Biochemist: The target is a DUF7264 domain-containing protein from Rhodococcus, possibly just one domain of it, and the binder is a 77-residue minibinder.

Target sequence: MTAALGRTPEQIKVILSLGADFTQIIKTPENETFPVDTVVAIRFYDDPADTAHIAEWLGDVTSTQVEWRIESALADAIPDRTPFRMYVSYPEVPTLEHCWFTGRVARKQ

Starting binder: SRDHAILYLKSKDYTATLQIFKGKDYYALILRVVDKKGNEEYYAPPVGSEEQLERVKKFIESFGFDVNQTPEEILNQ

Structure prediction before any mutation:
Amino acid sequence: MTAALGRTPEQIKVILSLGADFTQIIKTPENETFPVDTVVAIRFYDDPADTAHIAEWLGDVTSTQVEWRIESALADAIPDRTPFRMYVSYPEVPTLEHCWFTGRVARKQ
Amino acid sequence: SRDHAILYLKSKDYTATLQIFKGKDYYALILRVVDKKGNEEYYAPPVGSEEQLERVKKFIESFGFDVNQTPEEILNQ
């Protein structure tokens, strides 16, 4: 039996390709909606332990999804292996954001 | 009694991670579902009521996952 407590956010990759837009969608299930004024952001850092980001991509949040559509000119500026965190802030009491995912940029080009 | 948990889920056709974050008046869930071809989809069901919790459970089960515990039970492990 392997004991692995999931107390840190799941690690994933932000995959970027030279000259390509970055697109990503996170949806609600059918018949569910995000709370009004929900904010979801992908933040990039020089060091994984930094609190100040060097770049931030805000998601376009509707009642049923958050969408990133980041033009290649902006996406191409993010170096390979750049640390990132994805934070969600729900409007109720936003004194602390939830970090949904962490990881690094993985460039294909 | 923690504020965050990750479950690893597997069914016949899918694998997934389900993360549960405890907020003040909500549980924030994020589900990453992977099919047999490796395609990923992300869902963030809000859970603030008993009705939402029941609908979200059925949604997760629609992928064939067997989730028998409440968010509170999971967070207390």

Where do they meet?

Structural biologist: The binder's fourth strand pairs with the target's backbone at K27. Its sheet covers the target's Y90, W100 and F101, with charged contacts to E10, K27 and E32. All structures and effects on binding here are computed predictions, not measurements.

Biochemist: Call the best design so far the template. How would a mutant carrying A44K fare against it?

Structural biologist: Likely far worse. The binder's A44, in strand four, hydrogen-bonds backbone to backbone with the target's K27 and nestles against F34 and W100. With lysine, no reliable binding arrangement emerges, probably because a long, charged side chain cannot fit that hydrophobic spot.

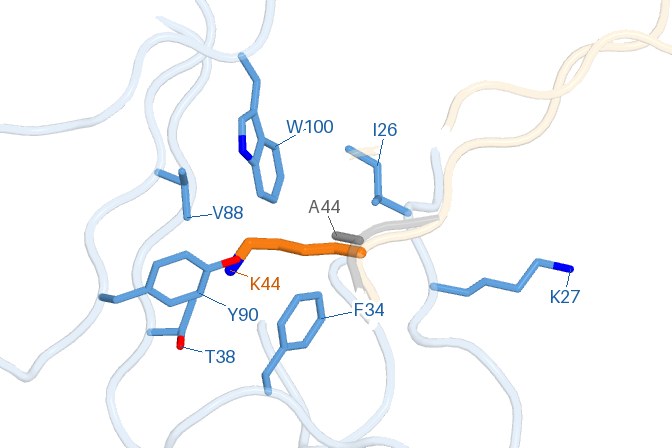
A44K overlaid on the earlier pose near target K27, F34 and W100, with the old side chain gray, the new orange and target residues blue. Here and below, any dashes link polar atoms that lie close in one sampled model; only those that persist from model to model count as bonds in the text.

Biochemist: How does the A28S mutant bind by comparison?

Structural biologist: Far more tightly, the prediction says. Alanine in strand three touches the target's Y90. Serine keeps that contact and adds a hydrogen bond to W100, which plausibly explains the gain: a polar partner for very little extra bulk. This mutant becomes the template.

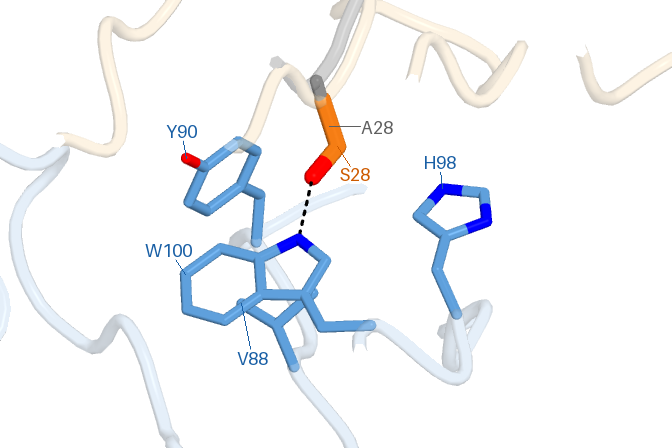
A28S with target Y90, H98 and W100.

Biochemist: Does G23F help or hurt?

Structural biologist: It is predicted to hurt badly. The loop glycine only grazes the target's E92, L96 and H98. Phenylalanine leans on Y90 and H98, but the binder's neighboring K24 and D25 lose their backbone hydrogen bonds to E92. The loop may need glycine's flexibility or small size.

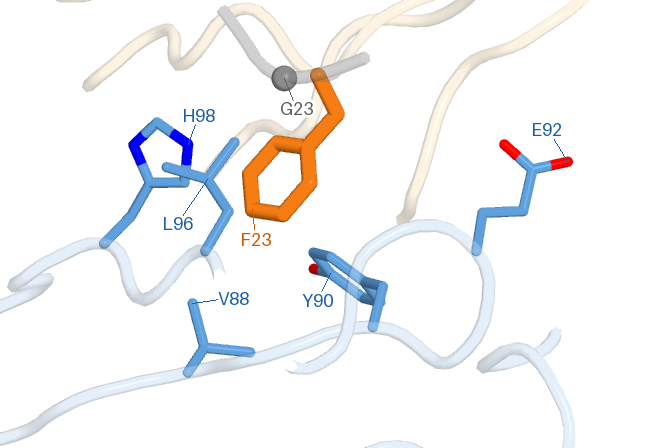
G23F with target Y90, E92, L96 and H98.

Biochemist: Is F21Y likely to be harmful?

Structural biologist: Yes, likely harmful. Phenylalanine in strand two lies against the target's H98, C99 and W100. Tyrosine trades the C99 packing for a hydrogen bond to its backbone, while the binder's Y26 loses touch with Y90. Accommodating the hydroxyl may cost more than that bond repays.

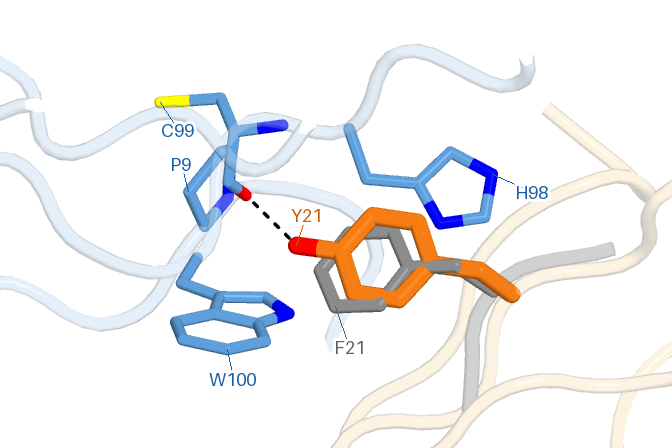
F21Y with target H98, C99 and W100.

Biochemist: What happens to affinity with P45T?

Structural biologist: Predicted affinity rises. Both residues, in strand four, rest on the target's P29, so the direct contact doesn't explain it. Elsewhere, the binder's K22 gains a backbone hydrogen bond to H98 and Y26 bonds to E92, while the acidic D25 loses both its backbone bond and its unfavorable closeness to E92. Threonine suits strands better than proline and may let the sheet settle. The template now carries A28S and P45T.

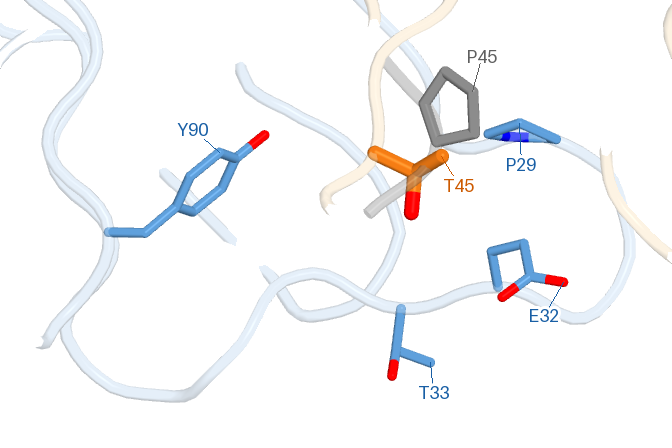
P45T with target P29, E32 and T33.

Biochemist: How would D66E fare against that template?

Structural biologist: Likely on par. The loop aspartate just brushes the target's M1, and glutamate finds no lasting partner, so little seems at stake. The swap is not kept.

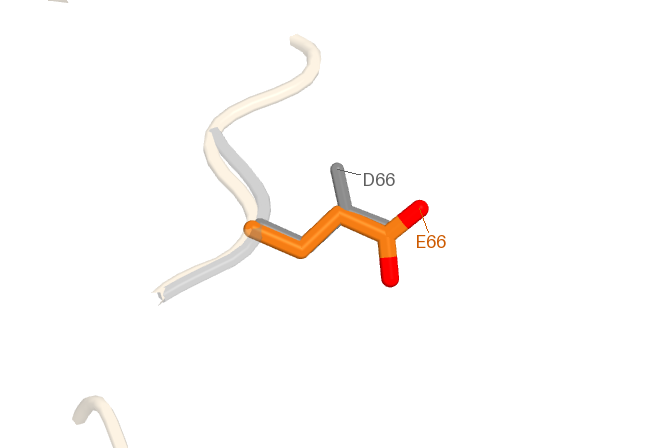
D66E, with no target residue near enough to draw.

Biochemist: Describe how the S28K mutant binds.

Structural biologist: Much more weakly, as modelled. In the template, serine touches the target's H98 and hydrogen-bonds to W100. Lysine contacts Y90 and bonds to H98 and the L96 backbone, but gives up the W100 bond and costs the binder's Y26 its H98 contact. A short polar group seems to fit where a long, charged one crowds.

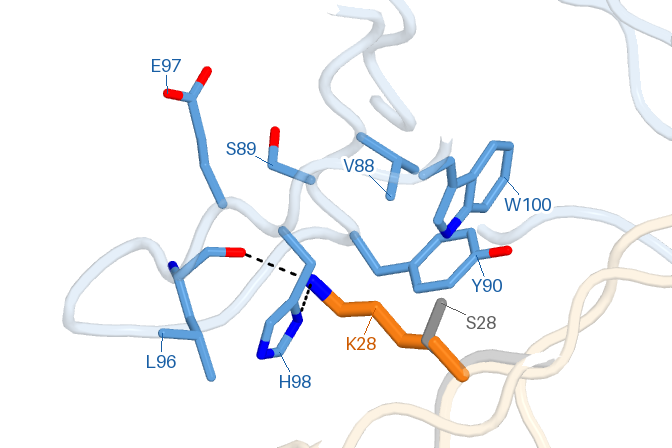
S28K with target Y90, L96, H98 and W100.

Biochemist: Does K24Y help or hurt?

Structural biologist: Neither, by prediction. The loop lysine hydrogen-bonds to the backbone of the target's V93. Tyrosine bonds to the P94 backbone instead and lies against E92, P94 and L96. It looks like an even trade, and lysine stays.

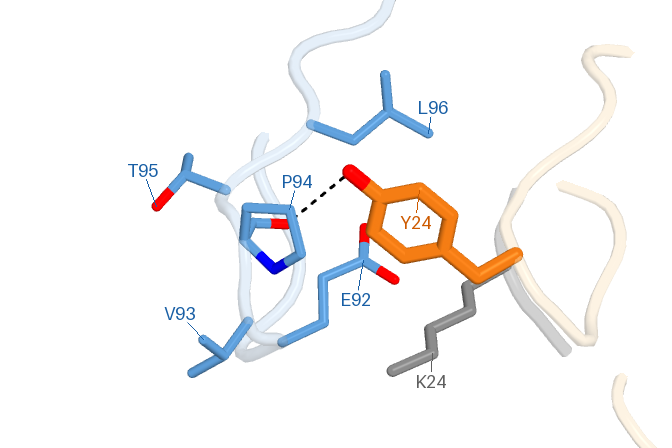
K24Y with target E92, V93, P94 and L96.

Biochemist: Would you expect Q19S to do harm?

Structural biologist: No, it is likely neutral. Glutamine in strand two hydrogen-bonds to the target's backbone at E10 and W100, whereas serine hardly reaches E10. New contacts, from the binder's Y26 to H98 and R32 to F101, might compensate, though that is uncertain. The template is unchanged.

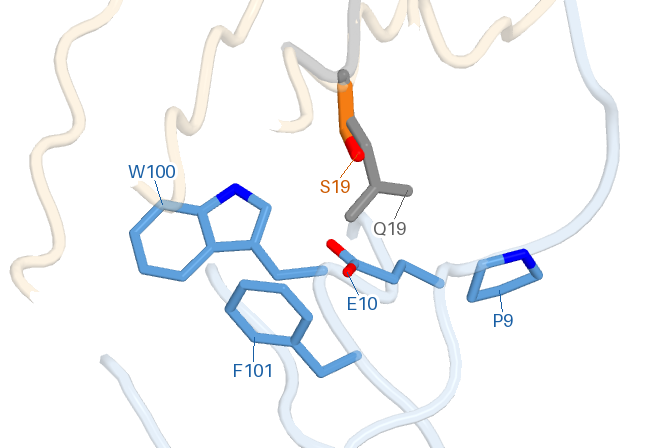
Q19S with target E10, W100 and F101.

Biochemist: What does Q52N do to affinity?

Structural biologist: Computed affinity holds steady. Glutamine in the binder's helix touches and hydrogen-bonds to the target's E32. The shorter asparagine keeps the bond, and the binder's R55 picks up packing against E32. Either amide apparently serves, and glutamine remains.

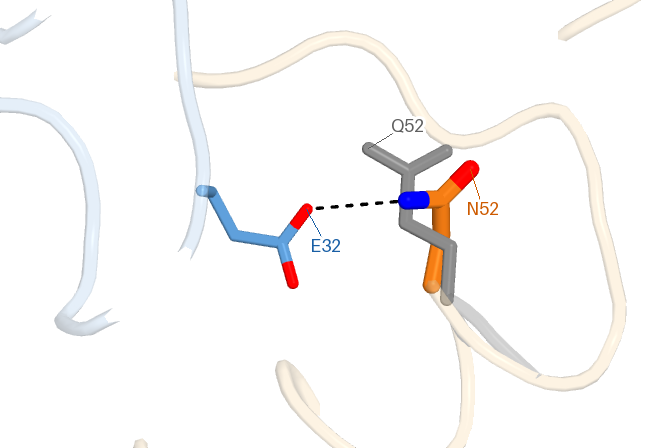
Q52N with target E32.

Biochemist: How would a binder with E41Y compare?

Structural biologist: Probably level with the template. Glutamate in strand four forms a salt bridge with the target's K27, and tyrosine makes no persistent contact. That bridge may be worth little, as is common for charge pairs exposed to water. The swap is dropped.

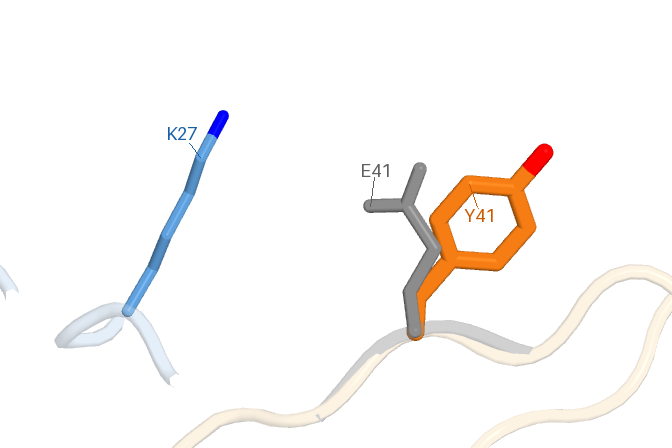
E41Y with target K27.

Biochemist: And how does the K24N mutant bind?

Structural biologist: About as the template does, in the prediction, so it is not adopted. Asparagine replaces lysine's bond to the target's V93 backbone with hydrogen bonds to E92 and the P94 backbone. As with tyrosine, this loop position seems able to change partners freely.

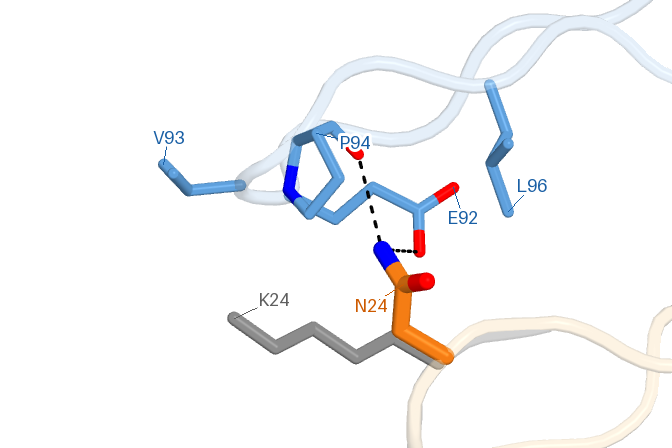
K24N with target E92, V93 and P94.

Biochemist: Is P46F a help or a hindrance?

Structural biologist: A predicted hindrance. Proline in strand four sits against the target's P35 and Y90, and so does phenylalanine. However, the binder's K24 and Q52 lose hydrogen bonds to V93 and E32, and its F59 leaves E30. The bigger ring may nudge the binder out of position.

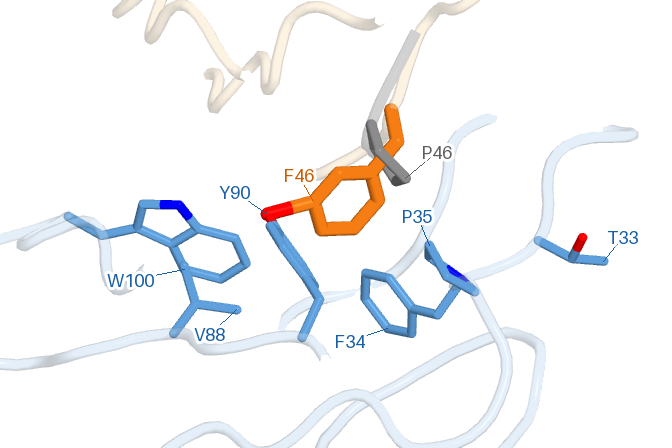
P46F with target P35 and Y90.

Biochemist: Is Y43F likely to damage binding?

Structural biologist: No, it should be neutral. Either ring, in strand four, lies against the target's K27 and P29, suggesting that the hydroxyl adds little. Tyrosine stays.

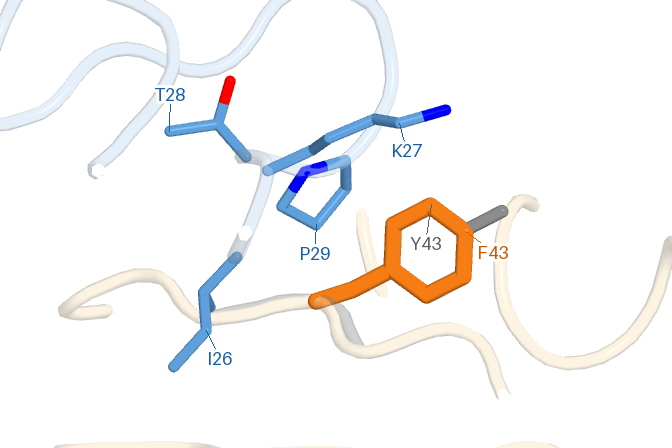
Y43F with target K27 and P29.

Biochemist: What happens to affinity when A44L is introduced?

Structural biologist: Predicted affinity falls sharply. Leucine keeps alanine's contacts with the target's K27, F34 and W100 and also reaches I26 and V88. But the binder's S28 loses its hold on W100 and H98, and K22 its bond to H98. Taken with the lysine result, this suggests that even hydrophobic bulk here wedges the surfaces apart.

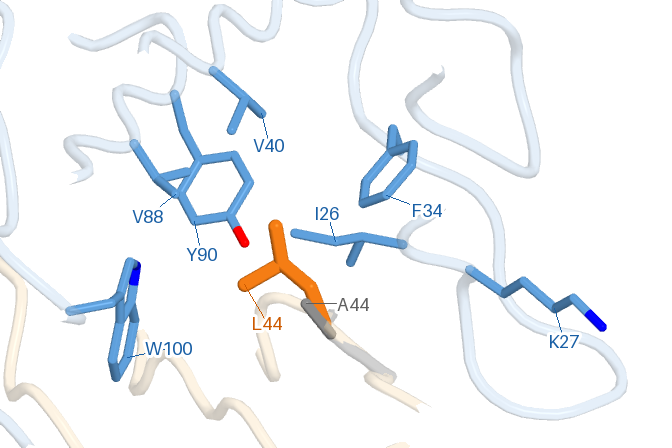
A44L with target I26, F34, V88 and W100.

Biochemist: How would K22M fare?

Structural biologist: Likely on par, leaving the template as it is. This strand-two residue hydrogen-bonds to the target's H98 through its own backbone, which methionine does just as lysine does.

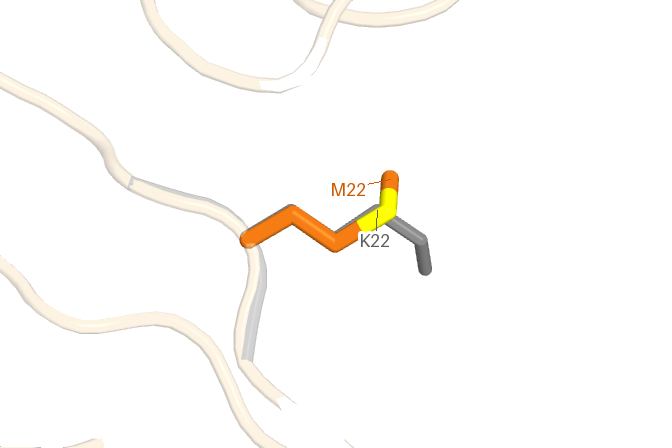
K22M, with no target residue near enough to draw.

Biochemist: Which design comes out best overall?

Structural biologist: The one with A28S and P45T. It is predicted to bind far better than the starting design, with a confidently modelled interface.

Its sequence: SRDHAILYLKSKDYTATLQIFKGKDYYSLILRVVDKKGNEEYYATPVGSEEQLERVKKFIESFGFDVNQTPEEILNQ

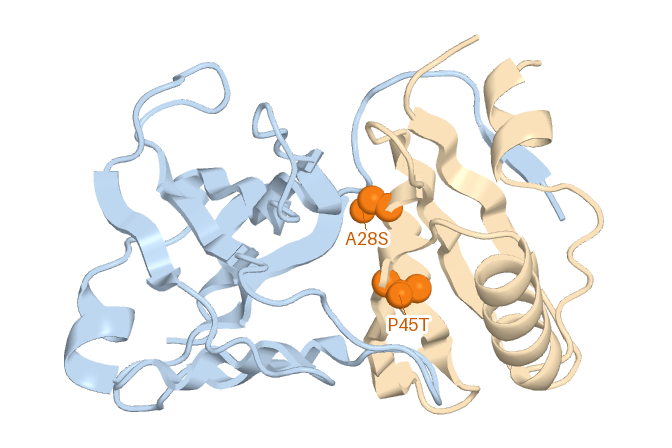
The final complex, target pale blue and binder pale orange, with the side chains changed by A28S and P45T as orange spheres.

Biochemist: So what does this target want from a binder?

Structural biologist: The predictions favor a close-fitting sheet. The binder's Y42 and A44 pair with the backbone of the target's K27, and its I6 and Y8 pair with the target's A4 and T2. Around the target's W100, the binder does best with a tiny alanine at 44, a small hydrogen-bonding serine at 28 and phenylalanine rather than tyrosine at 21. Its I30 and Y42 supply further hydrophobic contact, though neither is varied here. Threonine is preferred to proline at binder position 45, while glycine at 23 and proline at 46 both beat phenylalanine.

Binder positions 19, 22, 24, 41, 43, 52 and 66 tolerate the swaps tried, without predicted gain. What the predictions discourage is bulk at 23, 28, 44 and 46, where a larger side chain can make new contacts of its own while disrupting those the binder already has.